Client: The target is an Arm DNA-binding domain-containing protein from Bacteroidota, and the binder is an antibody Fv.
Target sequence: MKTKTSLLFYLKKPKNYQKGPVPIYLRITVESKRAEFITGRECEPGRWNAVAGRVTGAKEAVKSVNVYLGNLEQQLLDNGRDNQKQVSERRS
Starting design, heavy then light chain: VH: EVQLLESGGGLVQPGGSLRLSCAASGFIFIPNVMSWVRQAPGKGLEWVSAIGFDNGNTYYADSVKGRFTISRDNSKNTLYLQMNSLRAEDTAVYYCVKDLFPDDDDWDEDKDSWGRGTTVTVSS VL: QSVLTQPPSVSEAPGQRVTIACSGSSSDIEDKYVSWYQQLPGKAPTLLIYYDDERPSGVSDRFSGSKSGTSASLAISGLQSEDEADYYCAAWDDRRISAVFGGGTKVTVL

Here is the predicted structure of the unmutated complex.
């Protein structure tokens, strides 16, 4: 049985959010344990496709963000065995 | 456990160059923002630079822009800082820092980890 | 280039409470998240507080953080000799991936 690993990109509203772009975070879940990471990218909530985990639109700025998120996702998937090992090593 | 081990410090003349390395283990390296923070002798902490998951996503303090280059090798779990055109005011202990920008996760004890530091001395 | 303002030193008797202020502009403190670090003599800093008032696992509840307006504060209750250290606030912005530190406060246990 392969270890289940899932990746989720989501918007994390700051404590005092009023309006404007919201930071995009990455959640990695390995066997019910999870870790969350800042991506250094942001998105207006109305432009976020939560099912796809991507920004909506055809402008070059949107493409740049989605390429960045896709590259991060692909690199993590390509290193799945190593990521599982590293998660286990974080636990004492 | 999270381990960060800096190396590459030393004595260098003004205008010289050094390359610092930070070997990382015990955590998922790729998605972590990695940072360099320095501390001059007897002084406080100063953020120097940060890097996202790849080398196209770099950030610098104004004091080092154009002279320092942060980079990473995700296949070796290693962070680098290339320091050029060094000045006396760059003299400091340089710390490798994982996740200086803490977030929520199940591993609270790993929110922020610092290496032991490596010393850079810029002197005539 | 902003530097957060902290008192250079504070001191108090064992068992007492000290409070360390950290102040800056609205763009340095009010709109950002504040973290606090402890640096024991000769050691690297360690995280005490993040997101203004959250404690990592393993940090004593004697340490507490708060933020109001353009000022943040670290409180240490039940002061012990092992709390003698330098304490730094830092403000960070998860949109721009940058940080600024305070000048540091030396805590002395009398």
């Amino acid at each position: 049985m392969k270890t289940k690993t899932s990746l989720l990109f989501y918007l994390k509203k700051p404590k005092n959010y009023q309006k404007g772009p919201v930071p995009i975070y990455l959640r990695i879940t390995v066997e019910s344990k999870r870790a969350e990471f800042i991506t250094g990218r942001e998105c207006e909530p109305g432009r976020w496709n939560a099912v796809a985990g991507r920004v909506t639109g055809a402008k070059e700025a949107v493409k740049s963000v989605n390429v960045y998120l896709g590259n991060l996702e692909q690199q993590l998937l390509d290193n799945g065995r190593d990521n599982q090992k590293q998660v286990s090593e974080r636990r004492s | 456990e999270v381990q960060l081990l800096e190396s590459g410090g030393g004595l260098v003349q003004p205008g010289g160059s050094l390359r610092l390395s930070c070997a990382a283990s015990g955590f998922i390296f790729i998605p972590n923002v990695m940072s360099w923070v320095r501390q001059a002798p007897g002084k406080g902490l100063e953020w120097v630079s940060a890097i996202g998951f790849d080398n196209g996503n770099t950030y610098y303090a104004d004091s080092v822009k154009g002279r320092f280059t942060i980079s990473r090798d995700n296949s070796k779990n290693t962070l680098y800082l290339q320091m050029n055109s060094l000045r006396a005011e760059d003299t400091a202990v340089y710390y490798c820092v994982k996740d200086l920008f803490p977030d929520d996760d199940d591993w609270d004890e790993d929110k922020d980890s610092w290496g032991r530091g490596t010393t850079v001395t810029v002197s005539s | 280039q902003s530097v957060l303002t902290q008192p250079p030193s504070v001191s108090e008797a064992p068992g007492q409470r000290v409070t360390i202020a950290c102040s800056g502009s609205s763009s340095d403190i009010e709109d950002k998240y504040v973290s606090w670090y402890q640096q024991l003599p000769g050691k690297a800093p360690t995280l005490l507080i993040y997101y203004d008032d959250e404690r990592p696992s393993g940090v004593s509840d004697r340490f507490s953080g708060s933020k109001s307006g353009t000022s943040a504060s670290l409180a240490i209750s039940g002061l012990q000799s092992e709390d003698e250290a330098d304490y730094y606030c830092a403000a960070w912005d998860d949109r721009r991936i940058s940080a600024v530190f305070g000048g540091g406060t030396k805590v002395t246990v009398l």
Structures and outcomes alike are computed, not measured: each effect comes from comparing a structure prediction model's interface scores. H: and L: mark the binder's chains, and numbering runs sequentially along each chain. Does the mutation H:Gly26 to Ser compromise recognition of the target?

Consultant: Yes, predicted recognition is compromised, so the starting design remains the running best. H:Gly26, in CDR-H1, only grazes the target's Gln86 and Arg90. The serine has no reliable modelled position, so the contacts don't explain the drop; perhaps even a small side chain is unwelcome here.

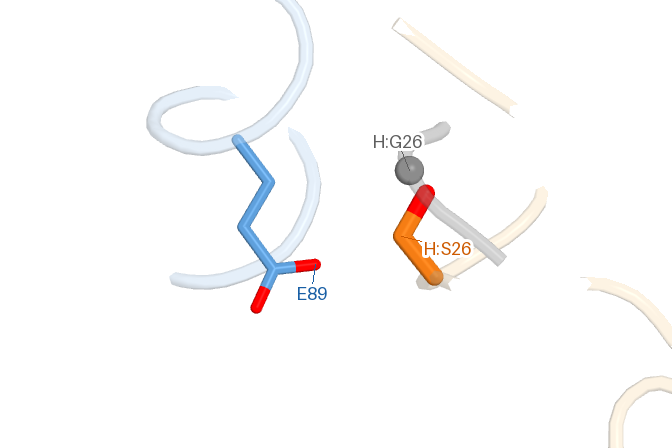
H:Gly26 to Ser near the target's Glu89, with the old side chain in gray, the new one in orange and the target in blue. Here and below, any dashes link polar atoms that lie close in one sampled model; the description keeps to bonds found in a majority of the models.

Client: Describe the change in predicted affinity resulting from L:Asp53 to Gly.

Consultant: Predicted affinity holds steady, and the mutation is not carried forward. In CDR-L2, L:Asp53 forms a salt bridge with the target's Lys15, which glycine cannot do. The neighbouring L:Asp52 also pairs with Lys15 in the starting design, which may cushion the loss.

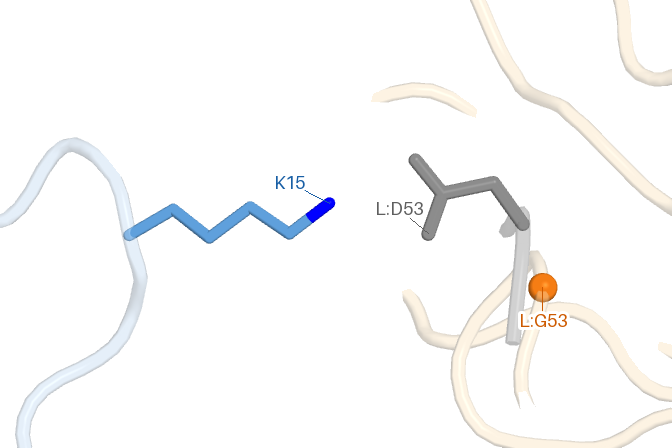
L:Asp53 to Gly, beside the target's Lys15.

Client: The next design combines H:Gly26 to Gln, H:Pro31 to Ile and L:Asp53 to Ile. Does it bind more or less avidly than the running best?

Consultant: Far less avidly, by prediction, and the running best stands. H:Pro31, in CDR-H1, rests against the target's Ile28, Phe37 and Leu76, while L:Asp53 holds Lys15. None of the three new side chains is placed with confidence. Isoleucine at L:53 cannot keep the salt bridge, but losing that alone was neutral with glycine, so the contacts leave the size of the fall unexplained.

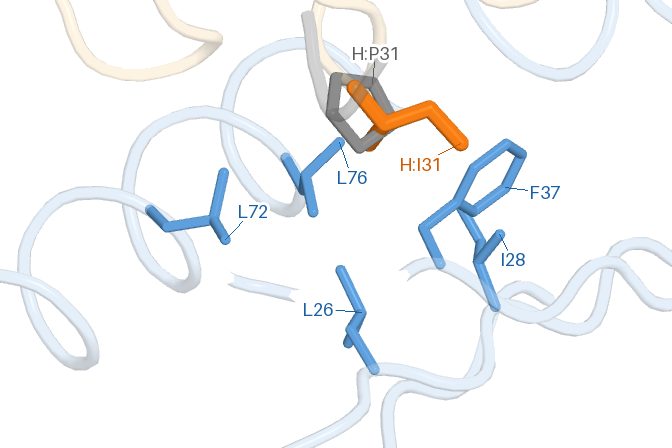
H:Pro31 to Ile, with the target's Ile28, Phe37 and Leu76 among the residues drawn.

Client: Is it true that H:Phe27 to Tyr, L:Glu30 to Asn and L:Tyr33 to Phe together would leave binding unaffected?

Consultant: No, binding is predicted to drop sharply; the design is set aside. H:Phe27, in CDR-H1, lies against the target's Arg90, and L:Tyr33, in CDR-L1, against Pro14. L:Glu30 has no lasting contact. The replacements lack dependable positions. Two of these mutations merely add or remove a hydroxyl, so the contacts don't account for so large a loss.

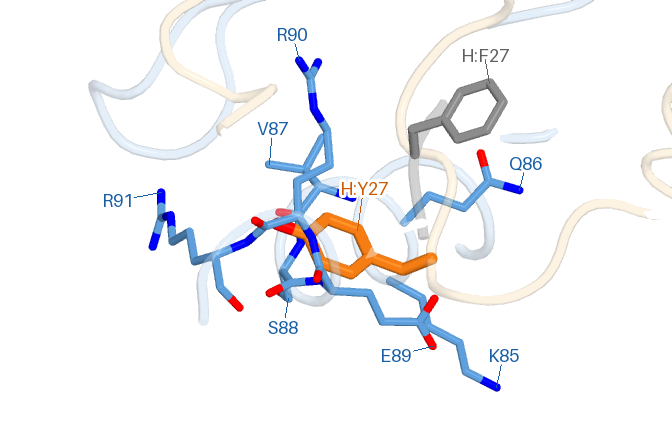
H:Phe27 to Tyr, with the target's Gln86 and Arg90 among the residues drawn.

Client: Choose one label for H:Phe27 to Leu with H:Pro31 to Lys: beneficial, detrimental or neutral.

Consultant: Detrimental, and strongly so in the predictions; the running best is unchanged. Leucine replaces the aromatic ring beside the target's Arg90, and lysine replaces the proline set against Ile28, Phe37 and Leu76. A charged side chain probably suits that greasy patch poorly, though the two mutations are not separated and neither new side chain is modelled reliably.

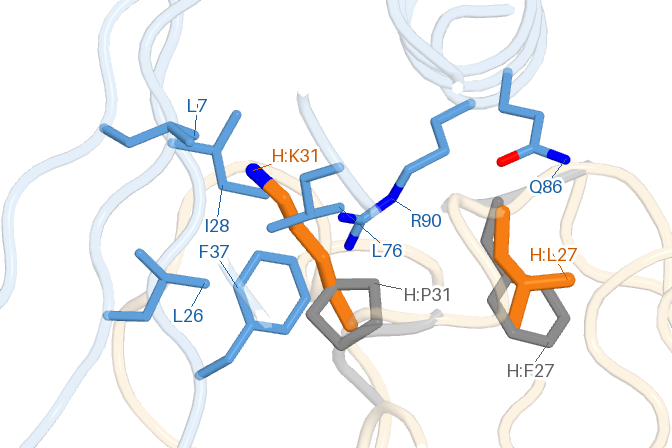
H:Phe27 to Leu and H:Pro31 to Lys, with the target's Ile28, Phe37, Leu76 and Arg90 among the residues drawn.

Client: Does L:Tyr51 to Arg compromise recognition?

Consultant: No, predicted recognition is essentially unaffected, and the tyrosine stays. In CDR-L2, L:Tyr51 hydrogen-bonds to the target's Lys12 and Tyr25, and through its backbone to Lys15. Arginine gives these up and brings a second positive charge near Lys12. New modelled hydrogen bonds from H:Asn57 to the backbone of Thr39 and from H:Tyr59 to that of Gly40 may compensate.

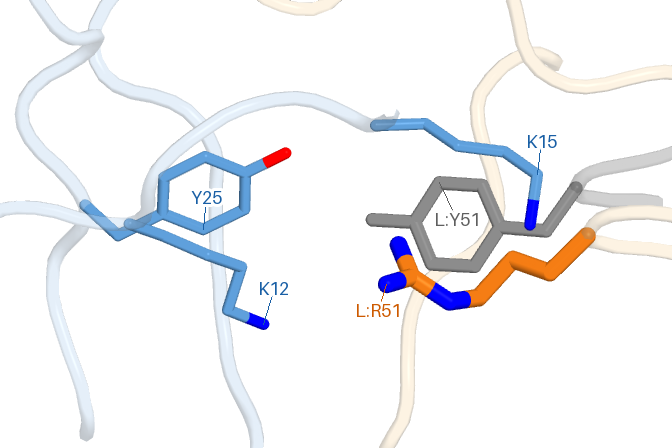
L:Tyr51 to Arg, beside the target's Lys12, Lys15 and Tyr25.

Client: Describe the change in predicted affinity for H:Ile28 to Phe, H:Asp104 to Lys and H:Asp106 to Glu.

Consultant: Predicted affinity rises, and all three mutations are carried forward as the new running best. In CDR-H1, H:Ile28 touches the target's Asn83 and Val87; H:Phe28 also reaches Ile28, Val30 and Gln86. In CDR-H3, H:Lys104 still only brushes Glu36, and H:Glu106 keeps its hydrogen bonds to Arg34. The larger aromatic ring may help by covering more surface, but the three contributions are not isolated.

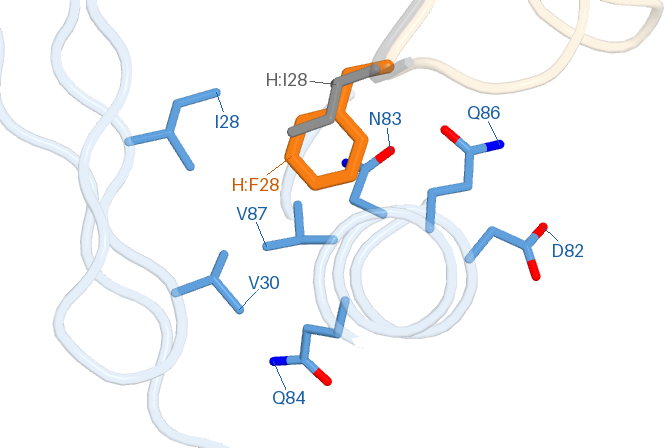
H:Ile28 to Phe, with the target's Ile28, Val30, Asn83, Gln86 and Val87 among the residues drawn.

Client: May I ask whether H:Phe27 to Gln, H:Phe53 to Met and H:Asp54 to Arg make the binder more or less avid than the running best?

Consultant: Much less avid, by prediction, so none is kept. H:Phe53, in CDR-H2, is the main contact of the three, lying against the target's Tyr68, Asn71, Leu72 and Gln75. H:Phe27 and H:Asp54 have only slight contacts. Losing the ring at H:53 may contribute, but the new side chains are not confidently placed and the mutations are not separated.

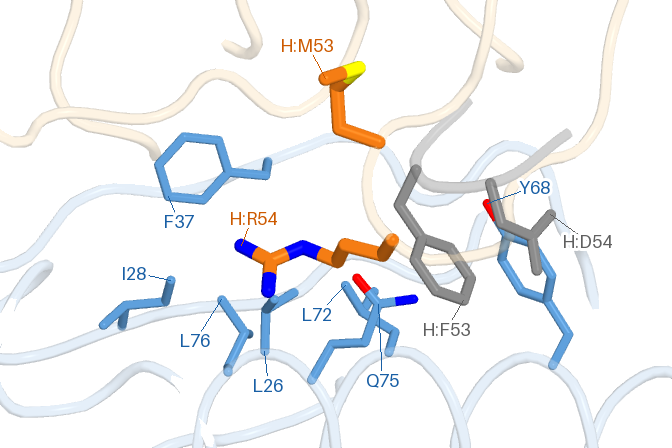
H:Phe53 to Met and H:Asp54 to Arg, with the target's Tyr68, Leu72 and Gln75 among the residues drawn.

Client: Is it true that H:Ile30 to Gln, H:Asp54 to Val and H:Asp108 to Glu would leave binding unaffected?

Consultant: No, a large drop is predicted, and the running best stays. H:Ile30, in CDR-H1, sits against the target's Gln75, Leu76 and Asn79. H:Asp54 only skims Tyr68, and H:Asp108, in CDR-H3, has no settled contact. Polar glutamine may be a poorer partner for Leu76, but the blame cannot be assigned among the three.

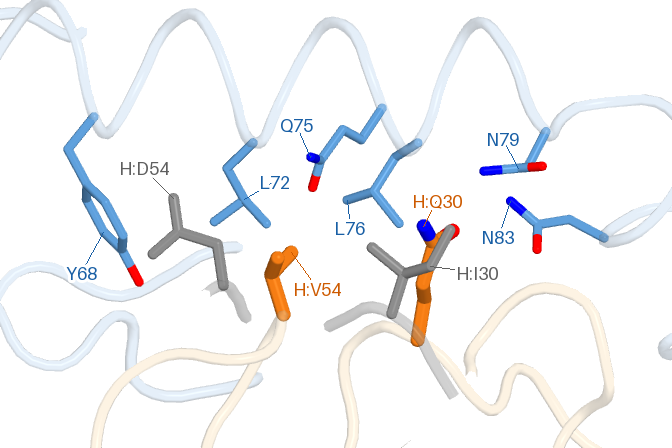
H:Ile30 to Gln and H:Asp54 to Val, with the target's Tyr68, Gln75, Leu76 and Asn79 among the residues drawn.

Client: One label, please, for H:Asp108 to Ser with L:Ile97 to Gly.

Consultant: Detrimental, with a large predicted loss; neither is kept. L:Ile97, in CDR-L3, lies against the target's Gly40, a contact glycine has no side chain to make. H:Asp108 still touches nothing firmly. One small lost contact hardly explains the scale of the fall.

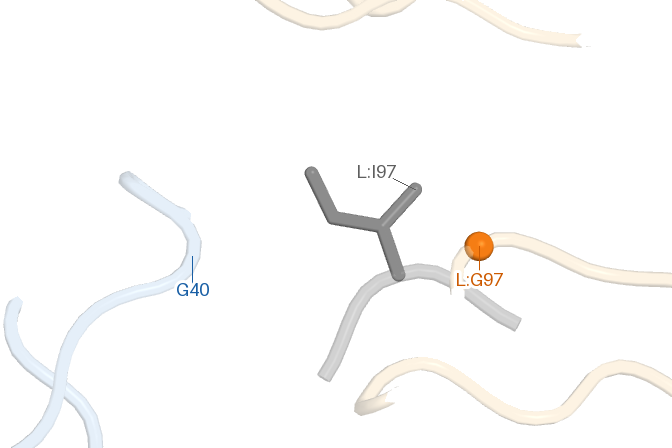
L:Ile97 to Gly, beside the target's Gly40.

Client: Do H:Gly26 to Trp, H:Ile30 to Met and H:Asn32 to Leu compromise recognition?

Consultant: Yes, severely, according to the predictions, and the running best holds. All three sit in CDR-H1. H:Gly26 hydrogen-bonds through its backbone to the target's Arg90, H:Ile30 lies against Gln75, Leu76 and Asn79, and H:Asn32 against Phe37. Tryptophan's bulk at H:26 may disturb the loop, but no single mutation can be singled out.

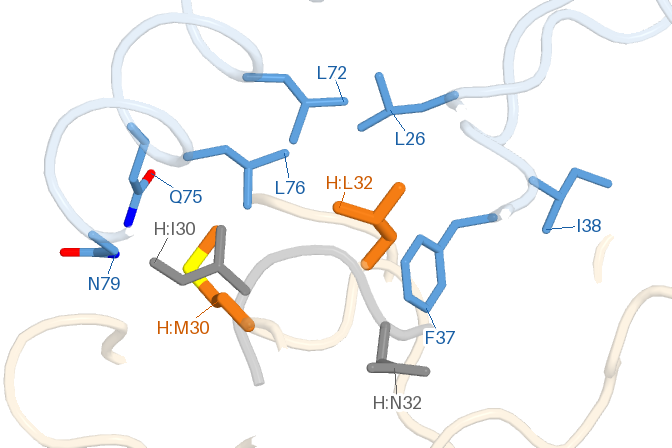
H:Ile30 to Met and H:Asn32 to Leu, with the target's Phe37, Gln75, Leu76 and Asn79 among the residues drawn.

Client: Describe the change in predicted affinity from H:Gly26 to Arg, L:Tyr51 to Met and L:Arg96 to Asn.

Consultant: Predicted affinity falls steeply, and the design is dropped. H:Gly26 bonds to the target's Arg90 and L:Tyr51 to Lys12, while L:Arg96, in CDR-L3, makes no firm contact. Arginine at H:26 would add positive charge near Arg90, a plausible but unisolated cause.

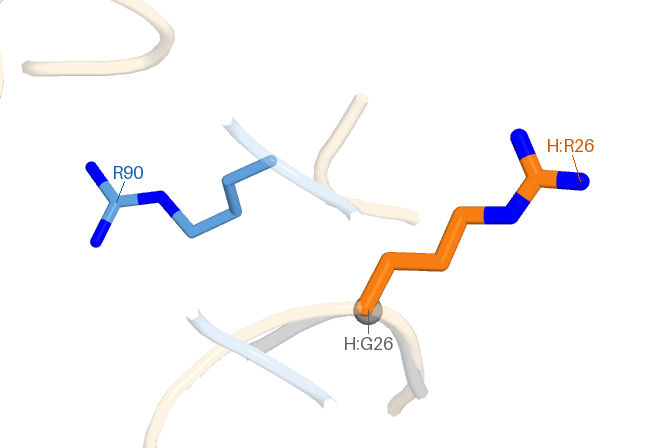
H:Gly26 to Arg, beside the target's Arg90.

Client: Is H:Glu106 to Gln more or less avid than the running best?

Consultant: Less avid, by prediction, so glutamate stays. H:Glu106 lies against the target's Lys33 and makes two hydrogen bonds with Arg34, one through its backbone and one from its side chain to Arg34's backbone. Glutamine only skims Arg34. Losing a negative charge beside two positive residues is a likely reason.

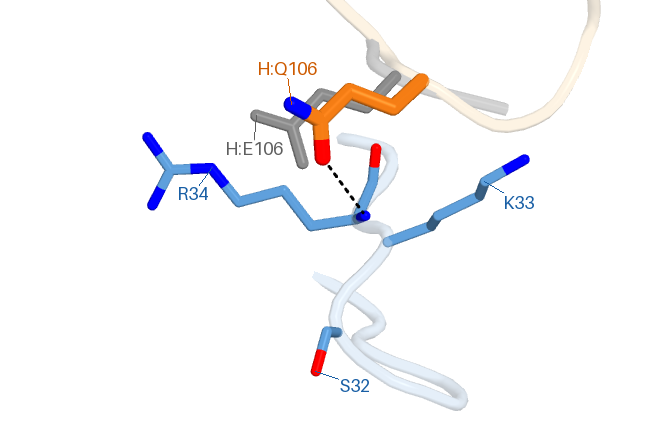
H:Glu106 to Gln, beside the target's Ser32, Lys33 and Arg34.

Client: Would H:Trp107 to Asp with L:Tyr33 to Gln leave binding unaffected?

Consultant: No, binding is predicted to drop heavily, and both original residues remain. H:Trp107, in CDR-H3, spreads over the target's Ile28, Lys33, Arg34, Ala35, Phe37 and Val87, and hydrogen-bonds to Lys33's backbone. L:Tyr33 now touches Lys15. A small, charged aspartate probably cannot replace the tryptophan's broad coverage, though the pair was not split.

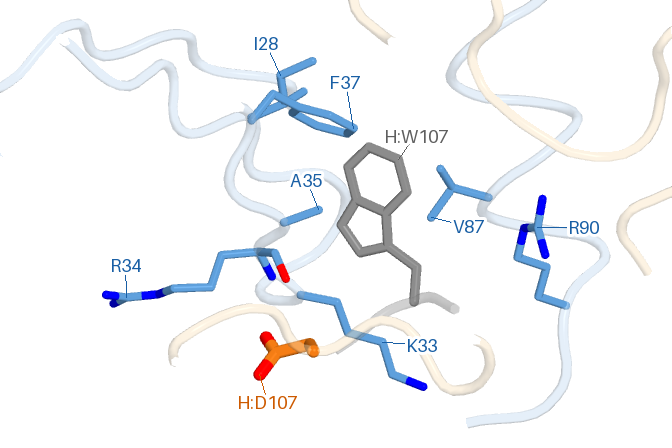
H:Trp107 to Asp, with the target's Ile28, Lys33, Ala35 and Phe37 among the residues drawn.

Client: Choose a label for H:Asp103 to Val.

Consultant: Beneficial, by prediction, and valine joins the running best. H:Asp103, in CDR-H3, only grazes the target's Tyr25 and Glu36; H:Val103 settles against Glu36. Next door, H:Lys104 gains a backbone-to-backbone hydrogen bond with Glu36. Removing a negative charge from beside Glu36 likely eases repulsion.

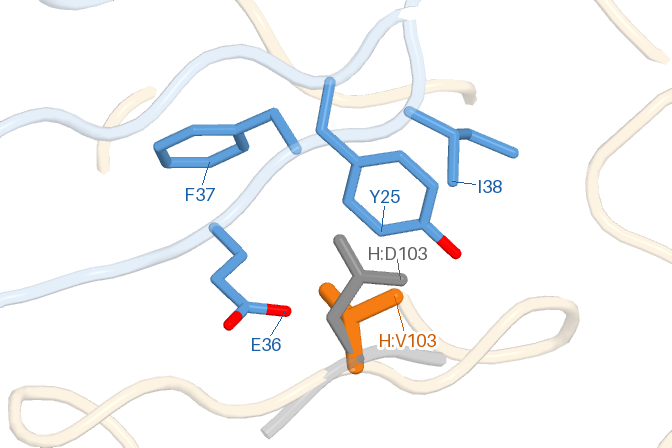
H:Asp103 to Val, with the target's Tyr25 and Glu36 among the residues drawn.

Client: Do H:Gly52 to Leu and H:Asp105 to Ser compromise recognition?

Consultant: No, predicted recognition improves, and both are carried forward. H:Leu52, in CDR-H2, lightly meets the target's Thr39, Gly40, Arg41 and Tyr68, where glycine had no steady contact. H:Ser105, in CDR-H3, keeps touching Ala35 but loses aspartate's salt bridge with Arg90. H:Trp107 regains Ile28, Phe37 and its bond to Lys33's backbone, which may outweigh that loss. The two mutations are not separated.

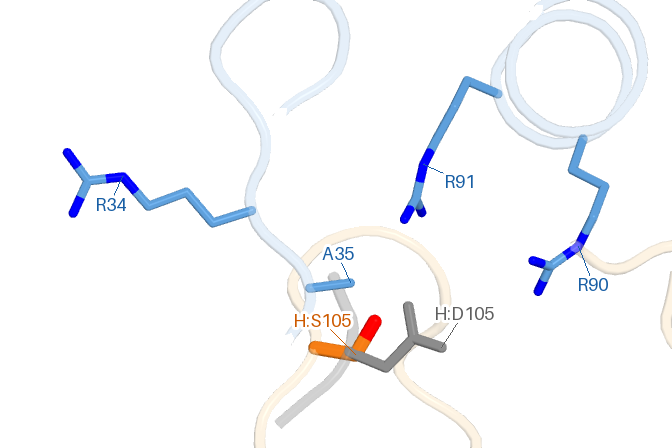
H:Asp105 to Ser, beside the target's Arg34, Ala35, Arg90 and Arg91.

Client: Describe the change in predicted affinity from H:Asp112 to His.

Consultant: Predicted affinity rises, and histidine enters the running best. This CDR-H3 position has no steady target contact before or after. H:Lys104 gains a further backbone hydrogen bond to the target's Glu36 and lies against it, but how histidine would cause that is not evident from the contacts.

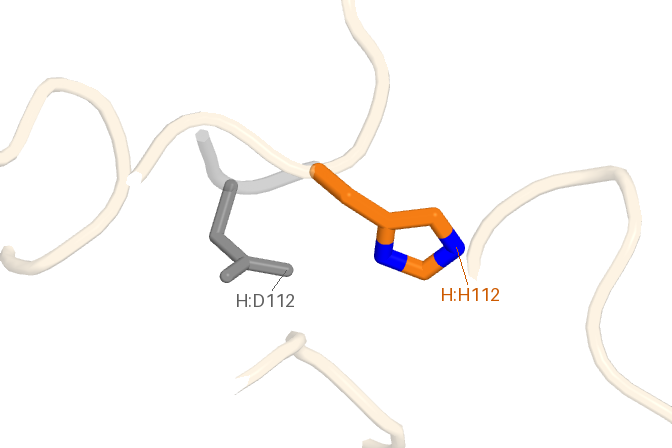
H:Asp112 to His, with no target residue close enough to be drawn.

Client: Is the design with H:Pro31 to Gly and H:Glu106 to Phe more or less avid?

Consultant: Less avid, by prediction, and it is not adopted. H:Gly31 only skims the target's Phe37 and Leu76, losing proline's contact with Ile28. H:Phe106 reaches Val30, Lys33, Arg34 and Ala35 but loses the side-chain bond to Arg34's backbone. The modelled pose also shifts, costing H:Ile30 its contact with Leu76. Losing glutamate's charge may hurt, but the mutations are not separated.

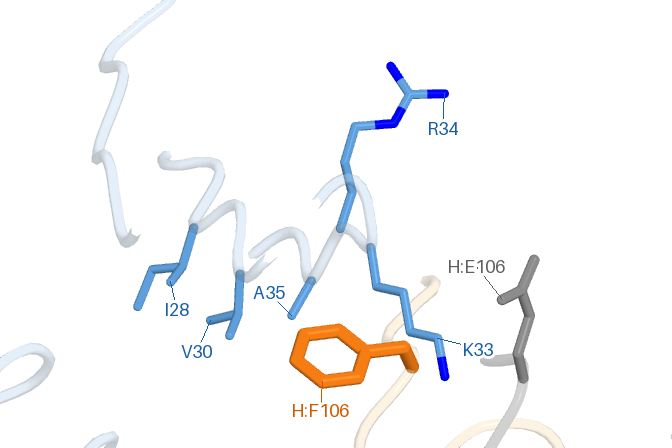
H:Glu106 to Phe, beside the target's Ile28, Val30, Lys33, Arg34 and Ala35.

Client: Which design is best overall, and what does this target want from a binder?

Consultant: The best is the design that added H:Asp112 to His, predicted to be far better than the start. It also carries H:Ile28 to Phe, H:Gly52 to Leu, H:Asp103 to Val, H:Asp104 to Lys, H:Asp105 to Ser and H:Asp106 to Glu.
Final design, heavy then light chain: VH: EVQLLESGGGLVQPGGSLRLSCAASGFFFIPNVMSWVRQAPGKGLEWVSAILFDNGNTYYADSVKGRFTISRDNSKNTLYLQMNSLRAEDTAVYYCVKDLFPVKSEWDEDKHSWGRGTTVTVSS VL: QSVLTQPPSVSEAPGQRVTIACSGSSSDIEDKYVSWYQQLPGKAPTLLIYYDDERPSGVSDRFSGSKSGTSASLAISGLQSEDEADYYCAAWDDRRISAVFGGGTKVTVL

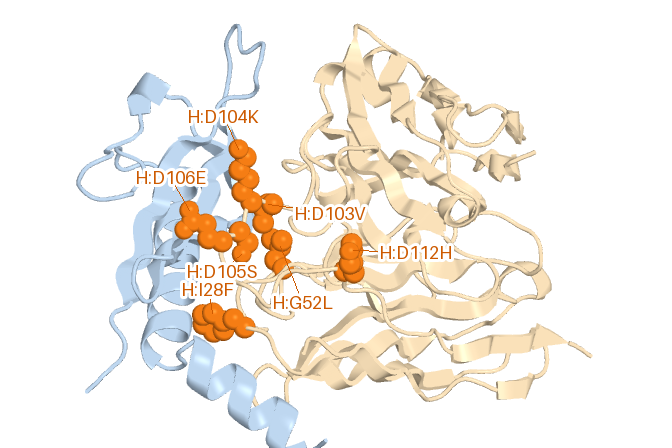
The whole final complex, with the target in pale blue, the binder in pale orange and the changed side chains as orange spheres.

Client: And the lessons?

Consultant: The predictions favor a greasy heavy-chain surface against the target's Ile28, Phe37, Leu76 and Tyr68: aromatic at H:28, H:53 and H:107, isoleucine at H:30, proline at H:31. Only combined designs tested these, so each one's share is uncertain. The clearest single results favor glutamate over glutamine at H:106, facing Lys33 and Arg34, and valine over aspartate at H:103, beside Glu36. Lysine at H:104 fits the same acidic spot, though it arrived with other mutations.

On the light chain, L:Asp94 bonds to Tyr25 and L:Arg95 pairs with Glu42; neither was varied, so keeping them is the cautious choice. L:51 and L:53 each tolerated one replacement in the starting design. Avoid side chains at H:26, where serine alone was worse and larger residues appeared only in failing combinations. Avoid, too, charge in the greasy patch and negative charge beside Glu36.